Q: The target is UDP-3-O-acyl-N-acetylglucosamine deacetylase from Planctomycetia.

Target sequence: MRALNTQHTINAPCSISGRGYWTGKPITLCFLPAEAEEGITFLRSDQPHTQAVQAVSEHAAGLSMRTQIGSESLKFDMVEHVMAALHGMGVDNVRVVADSEEMPGMDGSSFHLALKLQGVGLRPQSATRQYFRINTPLRVGDDQRWILAEPLDADGLEVEYQLDYGPDSPIGQASFRTRLTPEIFLRELAPARTFITEAEAQYLQSQGLAPHATHQDLLVFGAHGPIDNRLRFQDECARHKALDLVGDLALAGVHLLGRITACKSGHQLNAEMTRLLRRNYLEQHARESHSSSKRVAA

Starting minibinder sequence: SDELFEELVEEIKELIPDNNKKMIKFLISELLQRVEDEKERKKIFKQLFKDLGEDDQEEYKKYIKKAVKLAKRKKKKKKKKK

Predicted complex (target, then binder):
């Protein structure tokens, strides 16, 4: 009954422009349609003879405040919001062409790219979409910060993020849970902006980082809430963490079927779960290729 | 396909006002893979660059000449390796 779950690429090229948060450097991204089975790949327009980098966990690193892909010589920085938009909107195959190393910050959300992807539309391709069904519980982290992947008796992905900065934090505590579809992603996740505290913002600027960021480029929380800004949702910070989780999980290179619950996770822990899920997918795929008579449709 | 060709032309047009040279050069290279006829190629690029200043038009013309020459060398090497 999943005959309509084919791979998709974008129907036409599109681009976005902005600045990197950390570097302040201008960046233009151009998204090009790709052939079936290419996956999501990144390449540099200023290094046109280099090989494209596949956006999968083997080429990725989860850092404390962002996710990177590539290598020291060919790096793509802060990819999580771009990955979230591509995966959340249902793009399987696309070439992401960047003219600088750091992805655009925009307003700290995936919304502008998600709208661009909606505007050009997607087209189905002849290849079948690949899925990994979570069959047993998988857990990473510790008592306080953790991610749990578990079976779901349904076809789809549920995500939940439990945000807890404590009762004394202006960010506070919140939880967000949803069944992920492209429509729900666009409406309920894509607009959720990244956030930091005023103290964190001051520290980063004292280190020469984020030199052009303003209160309109991301949510900055002072003692009484967002400074010179308003939340788009009551639980916007939890939604943004769920958005980051979706973007980081997209580096598994496969669509997940199951339930993923994260508590106070960041990019490092998200990357750990993503590597685990991808490893299990590749092992299962290898076994199924060896035993064609026992192949199970997803 | 022919649809991607037209869509690349339109995307280059969208980038011309800001004159994002690195991206426009990259997209020109993608477009060159989809048009082999020299006469058609010259017609397309003349139209694309008509609103640019002379220095920028000349810069893109030089780039295209280099890119076409490199593409021809790669095709010759590929045939010899067969």
């Amino acid at each position: 009954m999943r005959a309509l779950n084919t791979q998709h690429t974008i129907n036409a090229p599109c681009s976005i422009s902005g600045r990197g948060y950390w570097t302040g450097k201008p960046i233009t991204l151009c998204f090009l349609p790709a052939e079936a089975e290419e996956g999501i790949t990144f390449l540099r327009s200023d290094q046109p003879h280099t090989q494209a980098v596949q956006a999968v966990s083997e080429h990725a690193a989860g850092l404390s405040m962002r996710t990177q892909i590539g290598s020291e010589s060919l790096k793509f920085d802060m990819v999580e919001h771009v990955m979230a938009a591509l995966h959340g909107m249902g793009v399987d195959n696309v070439r992401v062409v960047a003219d600088s190393e750091e992805m655009p910050g925009m307003d700290g959300s995936s919304f502008h790219l998600a709208l661009k992807l909606q505007g050009v539309g997607l087209r189905p391709q002849s290849a079948t979409r690949q899925y990994f069904r979570i069959n047993t519980p998988l857990r990473v982290g510790d008592d306080q910060r953790w991610i749990l992947a578990e079976p779901l008796d349904a076809d789809g992905l549920e995500v939940e993020y439990q945000l807890d900065y404590g009762p004394d934090s202006p960010i506070g505590q919140a939880s967000f849970r949803t069944r992920l579809t492209p429509e729900i992603f666009l409406r309920e996740l894509a607009p959720a902006r990244t956030f930091i505290t005023e103290a964190e913002a001051q520290y980063l600027q004292s280190q020469g980082l984020a030199p052009h960021a303003t209160h309109q480029d991301l949510l900055v929380f002072g003692a009484h809430g967002p400074i010179d800004n308003r939340l788009r949702f009551q639980d916007e910070c939890a939604r943004h963490k769920a958005l980051d989780l979706v973007g980081d999980l997209a580096l598994a290179g496969v669509h997940l079927l199951g339930r993923i619950t994260a508590c106070k996770s960041g990019h490092q822990l998200n990357a750990e779960m993503t590597r685990l899920l991808r490893r299990n997918y590749l092992e299962q795929h290898a076994r199924e290729s060896h035993s064609s008579s026992k192949r199970v449709a997803a | 396909s022919d649809e991607l060709f037209e869509e690349l032309v339109e995307e280059i047009k969208e980038l011309i006002p800001d004159n994002n040279k690195k991206m426009i050069k990259f997209l020109i290279s993608e477009l060159l893979q989809r048009v082999e006829d020299e006469k058609e190629r010259k017609k397309i690029f003349k139209q694309l660059f008509k609103d640019l200043g002379e220095d920028d038009q000349e810069e893109y013309k030089k780039y295209i000449k280099k890119a076409v020459k490199l593409a021809k060398r790669k095709k010759k090497k590929k045939k010899k390796k067969k």

A: All structures and binding outcomes here are computed predictions, not measurements.

Q: What does E3R/E11L do to the binder?

A: It is predicted to boost binding greatly and becomes the baseline. In helix 1, Glu3 has no steady contact, whereas Arg3 hydrogen-bonds to target Asn11, though near the like-charged target Arg123. Leu11 trades Glu11's hydrogen bonds to target Ser15 and contact with Pro13 for packing against Cys30, while keeping Cys14. A nonpolar side chain plausibly suits those cysteines, but either edit could drive the gain.

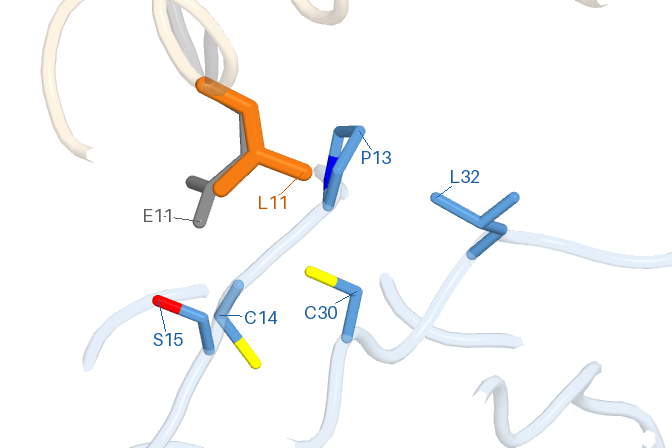
E11L near Cys14, Ser15 and Cys30, with the old side chain gray, the new one orange and target residues blue. Throughout, dashed lines are the polar contacts of just the one model drawn; only those that persist from model to model count as bonds in the text.

Q: How does N20Q/F26L fare?

A: The modelled interaction gets much weaker, so the baseline stays. The binder's loop residue Asn20 hydrogen-bonds to target Thr28 and Asp99, and Phe26 in helix 2 rests against target Leu43, Ser45 and Val97. The mutant cannot be placed reliably, leaving the cause unclear.

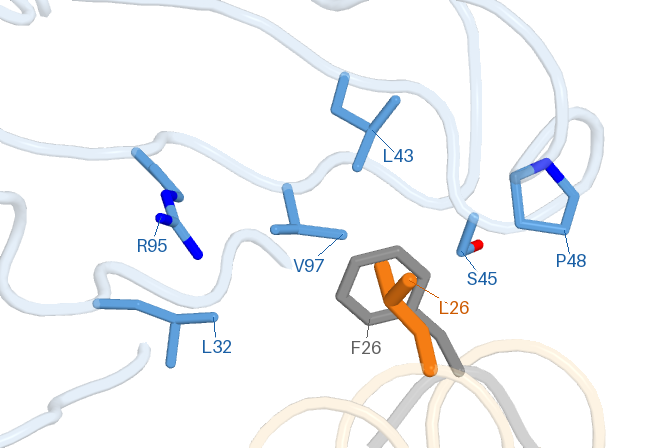
F26L beside target Leu43, Ser45 and Val97.

Q: And K22S/F26A?

A: This pair is predicted to be neutral and is not kept. In helix 2, Ser22 replaces Lys22's salt bridge to target Asp46 with a hydrogen bond to Ser45, touching both residues. Ala26 still meets target Ser45 but cannot reach Leu43 or Val97. A gain at one position may offset a loss at the other.

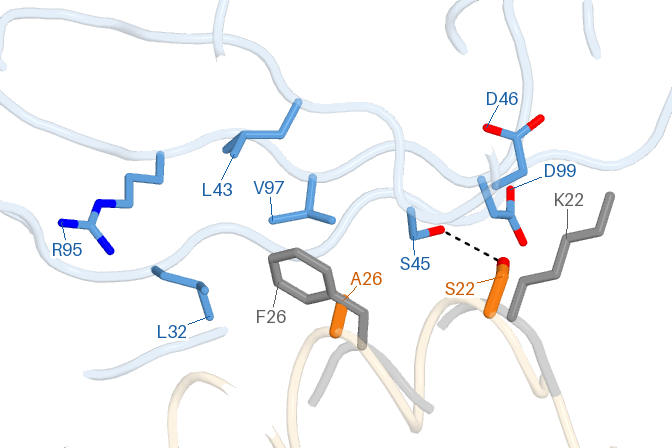
K22S/F26A with target Leu43, Ser45, Asp46 and Val97.

Q: What about N20P/F26E?

A: It is computed to be highly unfavorable and is dropped. Proline lacks the amide that Asn20 offers target Thr28 and Asp99, and Glu26 would bring a charge toward the target's nonpolar Leu43 and Val97. That mismatch may be costly, but no dependable pose confirms it.

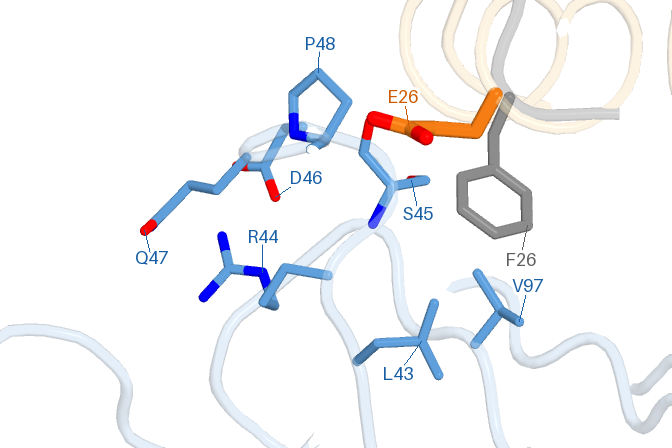
F26E laid onto the baseline pose, near target Leu43, Ser45 and Val97.

Q: What happens with F26V/E30P?

A: The pair is predicted to diminish binding sharply, and the baseline stands. Valine has less reach than Phe26, while proline removes Glu30's salt bridge to target Arg95 and may distort helix 2. These are inferences, since the mutant's placement is uncertain.

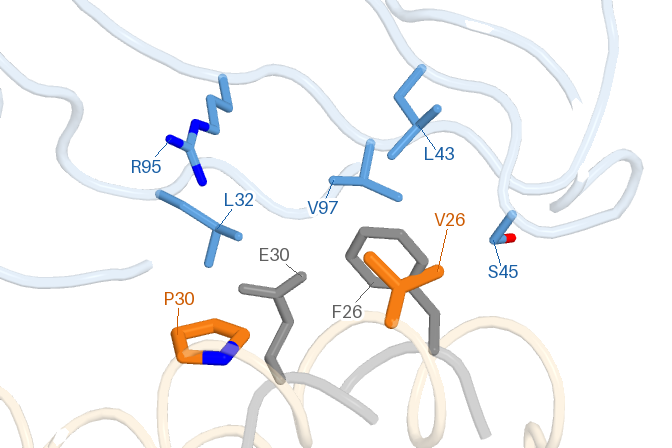
F26V/E30P near target Leu43, Arg95 and Val97.

Q: How does E7Q/N20P compare?

A: The modelled interaction gets stronger, and both edits carry forward. In helix 1, Gln7 retains Glu7's packing against target Ala12 and Pro13 and adds a hydrogen bond to the Asn11 backbone, perhaps because its amide can act as a donor. Pro20 leans against target Thr28, giving up the hydrogen bonds to Thr28 and Asp99, and binder Lys22 loses its salt bridge. Proline is thus tolerated here, which casts suspicion on Glu26 in N20P/F26E.

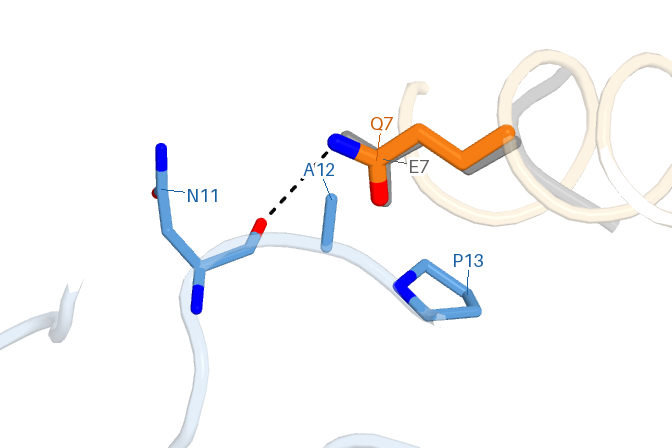
E7Q alongside target Asn11, Ala12 and Pro13.

Q: What is the effect of P20I/K22V?

A: It is predicted to be strongly deleterious and is discarded. In the baseline, Pro20 touches target Thr28 and Lys22 touches target Asp46. Branched, nonpolar replacements might suit this polar edge poorly, but the mutant has no trustworthy pose to inspect.

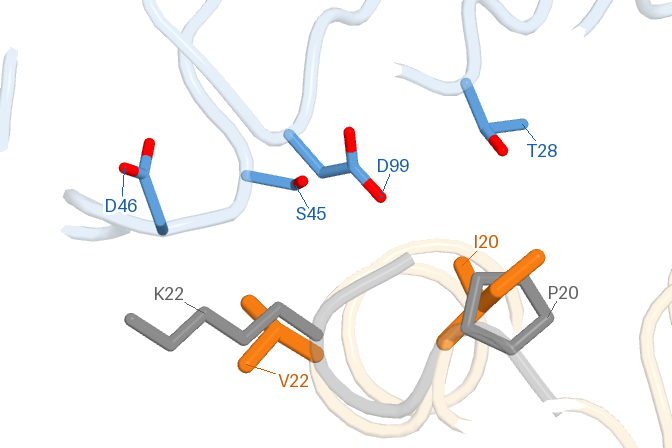
P20I/K22V near target Thr28, Ser45, Asp46 and Asp99.

Q: And Q7L/F26M?

A: Predicted binding falls steeply, so neither edit stays. Leucine cannot reproduce Gln7's side-chain hydrogen bond to target Asn11, and methionine swaps a rigid ring for a flexible chain beside target Leu43 and Val97. With the binding mode unresolved, either could be responsible.

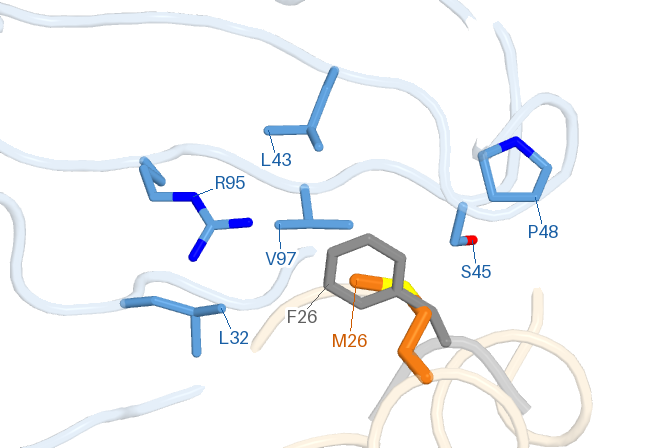
F26M superimposed on the baseline pose, beside target Leu43, Ser45 and Val97.

Q: What does Q7V/E14Q give?

A: This mutant is computed to be very unfavorable and is set aside. Val7 contacts target Pro13 and Pro33 but loses Ala12 and the hydrogen bond to Asn11. Further along helix 1, Gln14 only grazes target Pro13, Cys14 and Ser15, where Glu14 has no steady contact. Binder Leu4 leaves both target prolines, while binder Glu10 and Leu15 gain contacts, suggesting that the helix shifts.

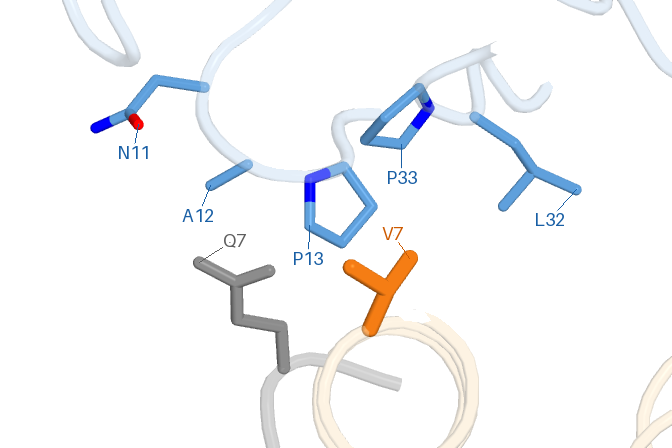
Q7V with target Asn11, Ala12, Pro13 and Pro33.

Q: How about L4Y/K22S?

A: It is predicted to be beneficial and becomes the baseline. Tyr4 in helix 1 meets target Pro13 and Pro33, as Leu4 does, and aromatic rings often stack well on prolines. Ser22 keeps contact with target Asp46 and adds a hydrogen bond to Ser45. Both are plausible contributors, and no mutant isolates either.

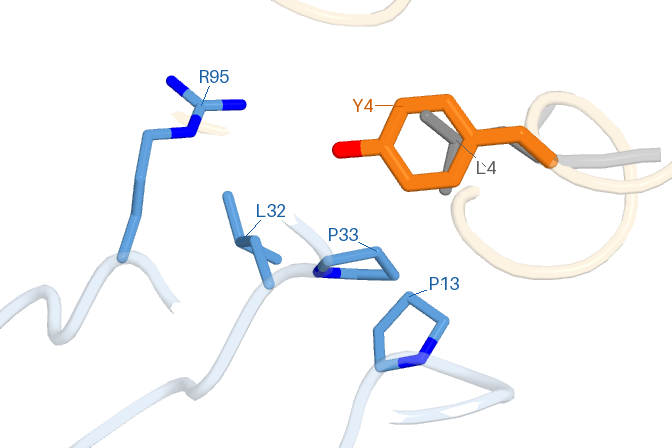
L4Y beside target Pro13 and Pro33.

Q: What comes of K25R/K79R?

A: The modelled interaction is essentially unchanged, and the lysines stay. These edits preserve charge in helices 2 and 4, with no steady target contact before or after.

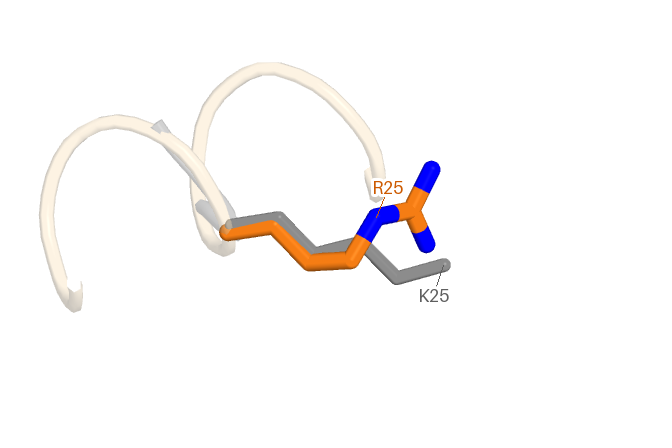
K25R, with no target residue near enough to draw.

Q: And L52A/V68I?

A: The pair is predicted to diminish binding and is not adopted. Neither the binder's loop position 52 nor position 68 in helix 4 engages the target in either design, so the contacts do not explain the decline.

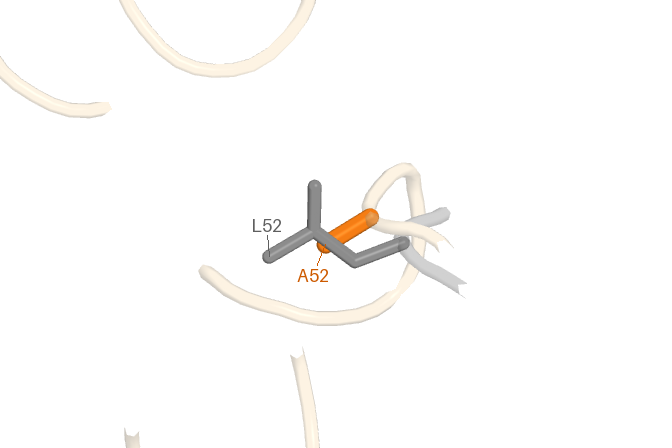
L52A, with no target residue in drawing range.

Q: What does D18Q/D55E do?

A: It is computed to be neutral, leaving the baseline in place. Neither aspartate has a steady target partner. Gln18 in helix 1 merely brushes target Ser17, and Glu55 in helix 4 remains off the interface.

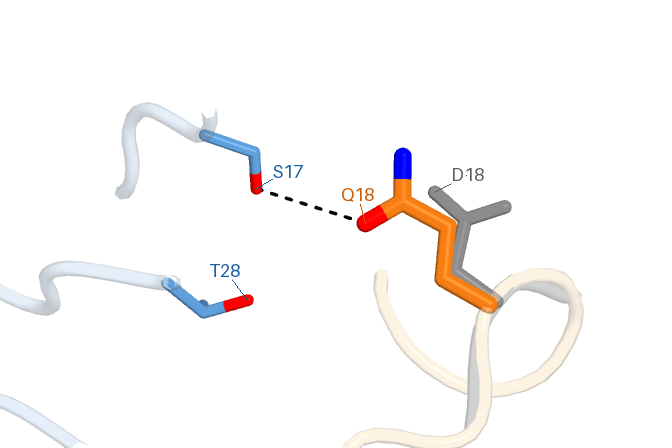
D18Q near target Ser17 and Thr28.

Q: How does L31I/K72A fare?

A: Predicted binding stays about level, so the edits are not retained. These positions, in binder helices 2 and 4, make no lasting target contact with the old or new side chains.

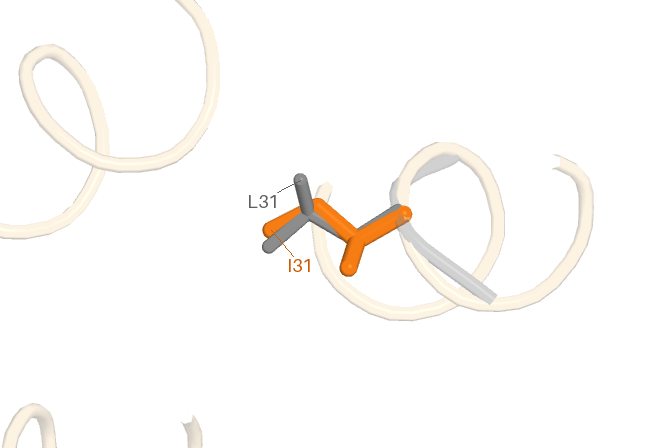
L31I, with no target residue close enough to show.

Q: Which design is best overall?

A: The one carrying E3R/L4Y/E7Q/E11L/N20P/K22S, which has a confidently modelled interface and is predicted to bind far better than the start.

Final sequence: SDRYFEQLVELIKELIPDNPKSMIKFLISELLQRVEDEKERKKIFKQLFKDLGEDDQEEYKKYIKKAVKLAKRKKKKKKKKK

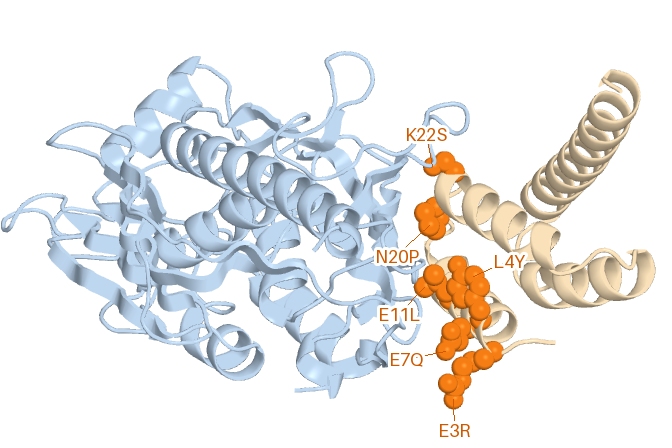
The final complex, with the target pale blue, the binder pale orange and side chains that differ from the start as orange spheres.

Q: What does this target want from a binder?

A: In helix 1, the predictions favor a large side chain such as Tyr4 against target Pro13 and Pro33, an amide such as Gln7 bonding to the target's Asn11 backbone, and nonpolar Leu11 over target Cys14 and Cys30. Arg3 is carried along, but its early hydrogen bonds are not among the final steady contacts.

In the loop and helix 2, they favor compact Pro20 on target Thr28 and small, polar Ser22 at target Ser45 and Asp46. The binder's nonpolar Met23, Phe26 and Leu27 cover the target's strand residues Cys30, Leu32, Leu43 and Val97, while acidic Glu30 pairs with target Arg95. Met23 and Leu27 are never varied.

The predictions argue against aliphatic residues at binder position 7, Ile20 with Val22, and proline within helix 2. They also favor keeping Phe26: every mutant replacing it fares far worse, except the neutral one pairing Ala26 with Ser22. Because all edits come in pairs, these single-position preferences remain inferences.